# Designing a minibinder against a DUF6398 domain

The target is a bacterial DUF6398 domain-containing protein.

Target sequence: MRRHQDDSGLRIPEALRHEAQEIFKLTDSFCAEHLDAEYGDLCRKLVAKLARKRPSPLERGDLRIWAGAVIYTLGSVNFLFDRSQRLHLTGDQLSMLTGIPKRTLAAKAKLIRDLLRIGPMEPELCRREILDSHPLAWLISVNGVIVDARDMPPEIQAIARRKGLIPELPVPTPKRVEKHEPQKKGRTSK

Starting binder sequence: MKSLVKFVKKMLRENNSKETRKIVKKIAEYYLRKAKKNKDWFEDDDDDDDDDDNAIFRRLLKELSS

All structures and outcomes here are computational predictions, judged at the binding interface rather than measured.

## The middle of helix 2

Consider Y30S. The binder's Y30 sits on helix 2, nestled among the target's F79, M121, I130, H134 and P135. Relative to the starting design, predicted affinity is sharply lowered. The variant cannot be placed reliably on the target, so its contacts are unknown. Serine is probably too small to fill the largely nonpolar space that the ring occupies.

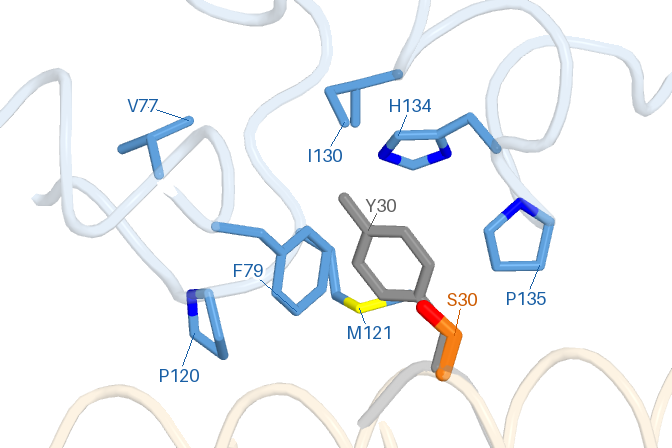
Y30S laid onto the starting pose, with the old side chain gray, the new one orange, and target residues including F79, M121 and P135 blue. In every panel, a dashed line is a polar contact in that particular model; the discussion ignores those that don't recur across predictions.

Y30Q replaces the same ring with a longer polar side chain, and the predicted effect on binding is strongly unfavorable. Again, no dependable binding pose emerges. Together, these mutations suggest that reach alone is insufficient and that the site needs a broad packing surface like tyrosine's.

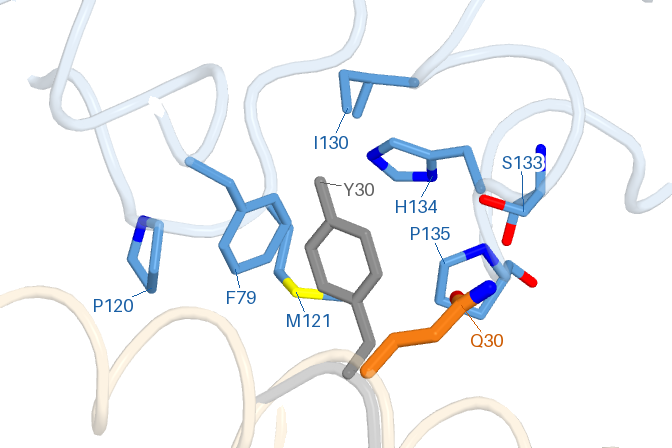
Y30Q laid onto the starting pose, near target residues F79, M121, I130, H134 and P135.

Y31V changes the neighboring binder tyrosine, which rests on the target's P120. This variant loses predicted affinity. V31 touches target M121 instead. Elsewhere, binder F7 meets target L136, binder K34 hydrogen-bonds to the backbone of target P120, and binder W41 leaves target G119. The short, branched valine may let the binder settle into a poorer fit despite these new contacts.

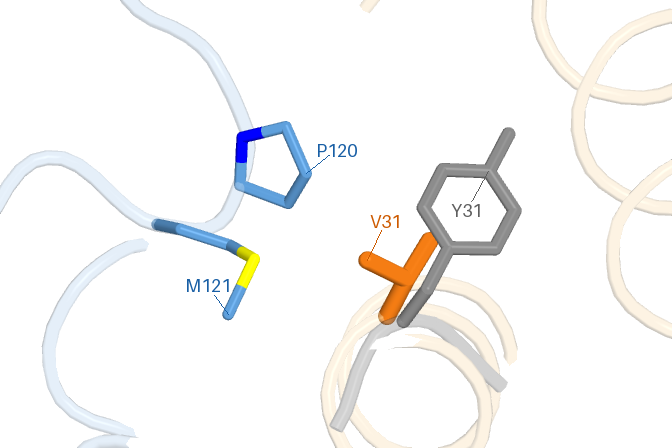
Y31V beside target residues P120 and M121.

## The end of helix 2

K37R alters a binder lysine that lies against the target's D82. The modeled complex suggests that this mutation loosens binding. R37 keeps that contact and adds a salt bridge to D82, while binder K34 gains packing with target V77 and binder Y30 loses it with target I130. An exposed salt bridge is often worth little, and this one may not repay the disturbance around Y30.

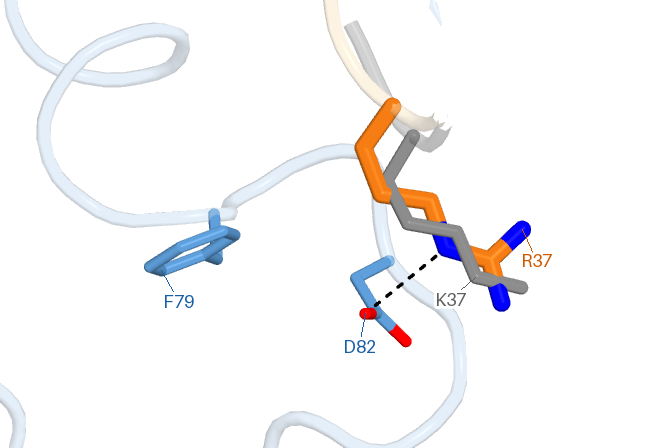
K37R beside target residues F79 and D82.

K37I puts a branched hydrocarbon in place of the same lysine next to target D82. In predicted binding, the variant is improved. I37 still touches D82 and also reaches the target's F81. Set beside the arginine result, this suggests that nonpolar packing is more useful here than charge pairing. K37I is carried forward, and this candidate becomes the current lead.

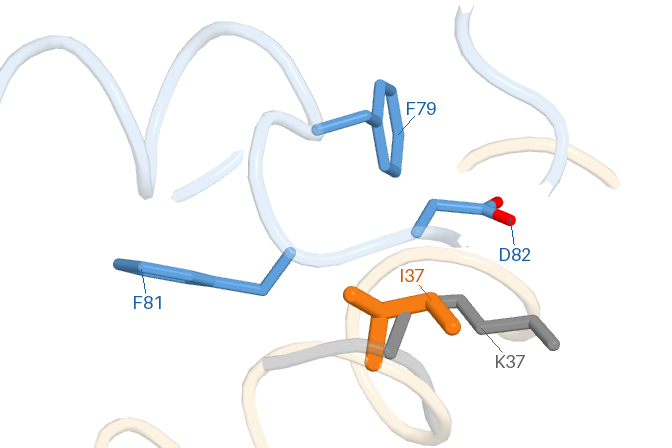
K37I with target residues F79, F81 and D82.

## Around the target's M121 and L136

Y31Q returns to binder Y31, which in the current lead only grazes target M121. The upshot is that this variant is predicted to bind worse. Q31 grazes M121 too, so its own contacts explain little. However, binder Y30 loses target I130, and binder N38 loses its packing and hydrogen bond with target S76. Binder W41 gains target Y72, while binder E19 approaches the similarly charged target D151. Since valine also fares poorly, Y31 may help hold the surrounding interface in place.

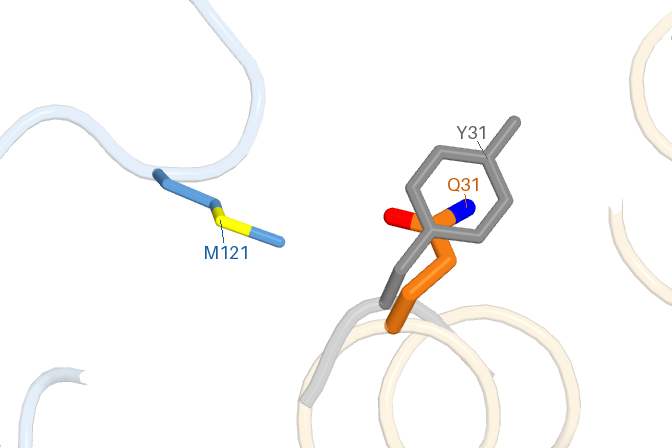
Y31Q beside target residue M121.

Now consider I27K, at a binder isoleucine on helix 2 that presses against the target's P135 and L136. Relative to the current lead, computed affinity is greatly lowered. The predicted pose is too uncertain to supply contacts. A likely cause is the cost of stripping water from a charged group on a nonpolar patch.

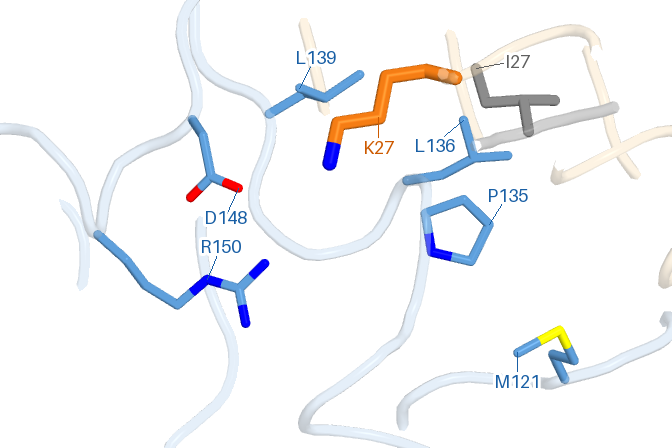
I27K with target residues including M121, P135, L136 and L139.

I27E offers the opposite charge to that same P135 and L136 patch, and the prediction is strongly unfavorable. This variant also lacks a trustworthy pose. Because both charges fare so badly, the position probably needs a hydrophobic side chain.

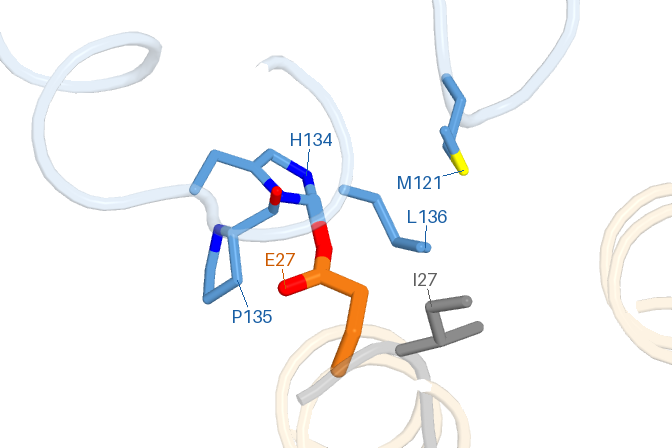
I27E with target residues M121, H134, P135 and L136.

F7W enlarges a ring on the binder's helix 1 that contacts the target's strand residues L139 and I146. The variant roughly keeps its predicted affinity. W7 retains L139 but trades I146 for target L136, which binder L4 no longer touches. The larger ring seems merely to redistribute the packing, and the current lead keeps F7.

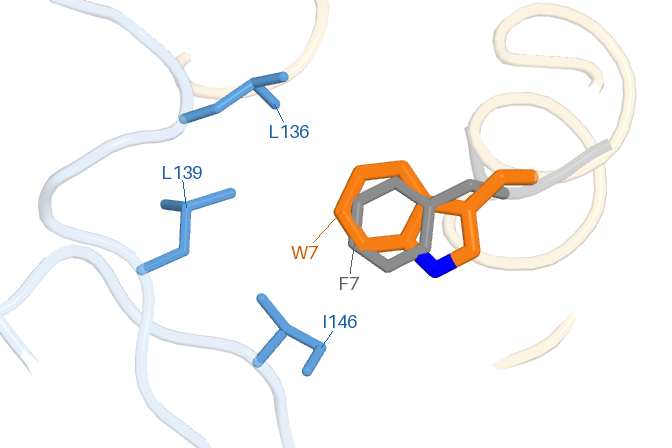
F7W with target residues L136, L139 and I146.

## Between the target's S76 and P120

K34F replaces a lysine on the binder's helix 2 that hydrogen-bonds to the backbone of target S76 and V77 and lies along target F79 and P120. The modeled complex suggests tighter binding than in the current lead. F34 gives up those hydrogen bonds and fits against S76, F79 and P120. Binder I27 and Y31 both gain packing with target M121, and binder N38 adds a hydrogen bond to S76, although binder F42 loses P120. A rigid ring probably fills this space better than a flexible lysine and may help seat its neighbors. K34F joins K37I in the current lead.

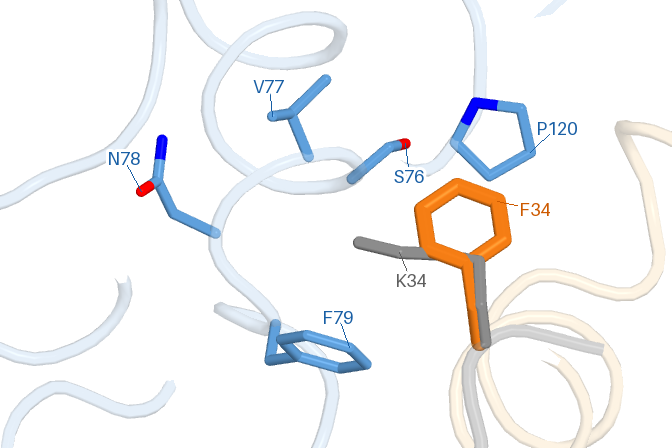
K34F with target residues including S76, V77, F79 and P120.

## The start of helix 2 and the binder's loops

K22R changes a binder lysine that only brushes the target's D151. Predicted binding is essentially unchanged. R22 finds no lasting partner. Binder M1 gains target P120 and binder E19 nears the like charge of D151, while binder F7 loses target I146 and binder K26 loses its salt bridge to target D148. These shifts apparently cancel or matter little, and the mutation is not retained.

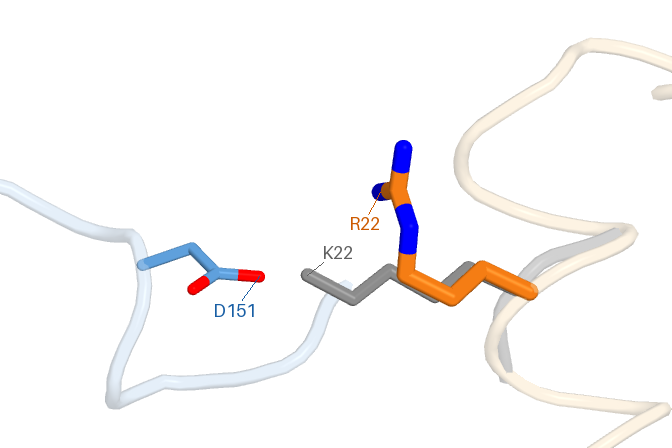
K22R near target residue D151.

K26R alters the binder lysine that forms that salt bridge with target D148 while sitting close to the positive target R150. The result is a variant expected to bind about as well as the current lead. R26 preserves both the attraction and the likely repulsion, which may explain the tie.

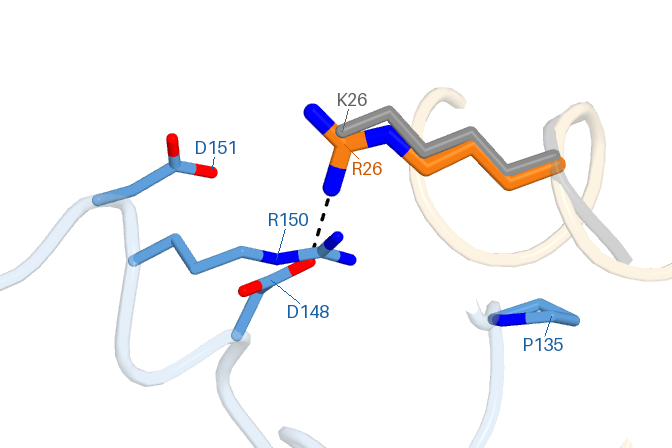
K26R with target residues P135, D148, R150 and D151.

Consider D48E, in the binder's acidic loop, where the aspartate makes no consistent contact with the target. Predicted affinity is neither appreciably raised nor lowered. E48 also stays free of the target, so this conservative change presumably has little to act on.

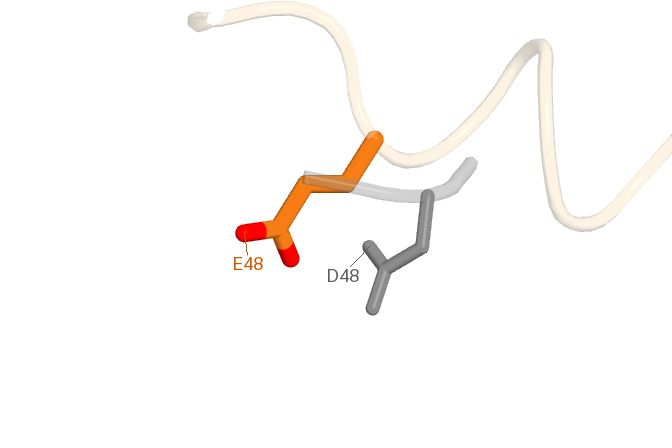
D48E, with no target residue close enough to be drawn.

S3A removes a hydroxyl near the binder's N terminus, from a loop residue with no regular target partner. The computed effect on binding is neutral. A3 finds no partner either, suggesting that this side chain contributes little to the interface.

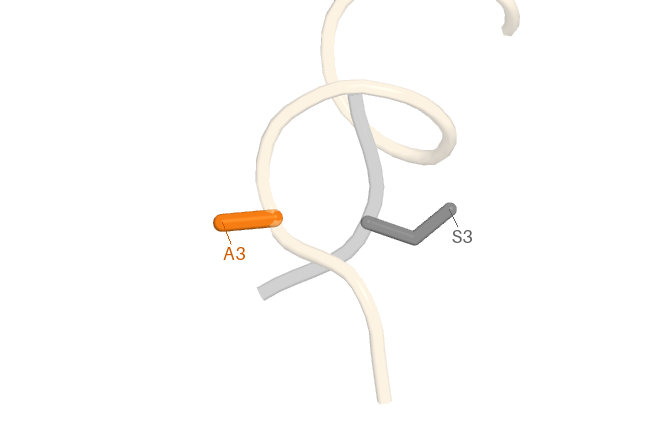
S3A, with no target residue near enough to appear.

K26S removes the binder's positive charge beside target D148 and R150. The variant keeps about the same predicted affinity, and the current lead stays as it is. S26 makes only glancing contact with target P135. The salt bridge and the nearby repulsion disappear together, so they may have been offsetting each other. That would explain why lysine, arginine and serine fare alike.

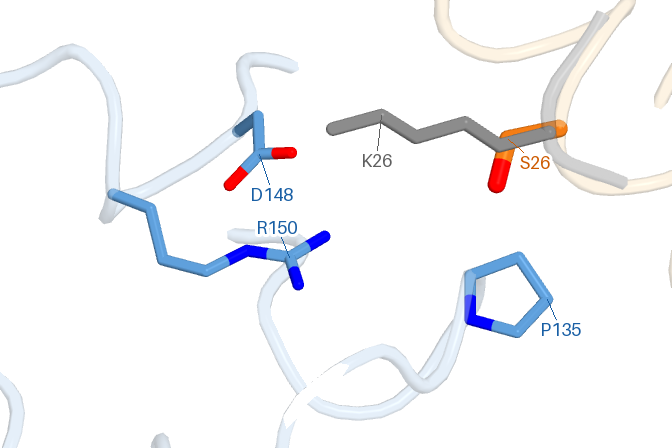
K26S with target residues P135, D148 and R150.

## The interface as a whole

The best design overall carries K34F and K37I, and it is predicted to bind far better than the starting design, with a confidently modeled interface.

Final binder sequence: MKSLVKFVKKMLRENNSKETRKIVKKIAEYYLRFAKINKDWFEDDDDDDDDDDNAIFRRLLKELSS

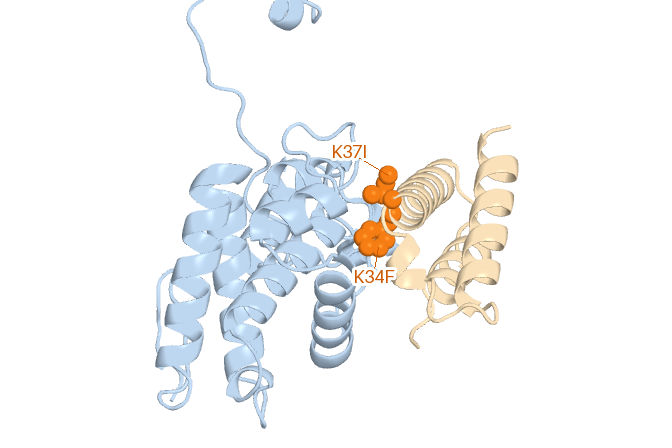
The final complex, with the target pale blue, the binder pale orange, and the side chains introduced by K34F and K37I as orange spheres.

The predictions favor a hydrophobic and aromatic face along the binder's helix 2. Y30 supplies a broad ring among target F79, M121, I130, H134 and P135, while I27 covers target M121, P135 and L136. Phenylalanine at binder position 34 suits the space by target F79 and P120, and isoleucine at 37 reaches target F81. At 31, tyrosine is preferred to valine or glutamine despite its modest contact.

Around this core, binder L4, F7, M11 and I23 extend the nonpolar surface, and position 7 accepts either phenylalanine or tryptophan. Binder R33 pairs with target D82, and binder N38 and W41 engage target S76. Apart from F7, these supporting residues are not varied, so their importance is inferred from contacts alone. The mutations tried at binder positions 3, 22, 26 and 48 make little predicted difference.

The predictions argue against a charge at binder position 27, a small or flexible polar residue at 30, and a positive side chain at 37, even one that forms a salt bridge. On this target, they favor well-fitted nonpolar packing over added charge pairs.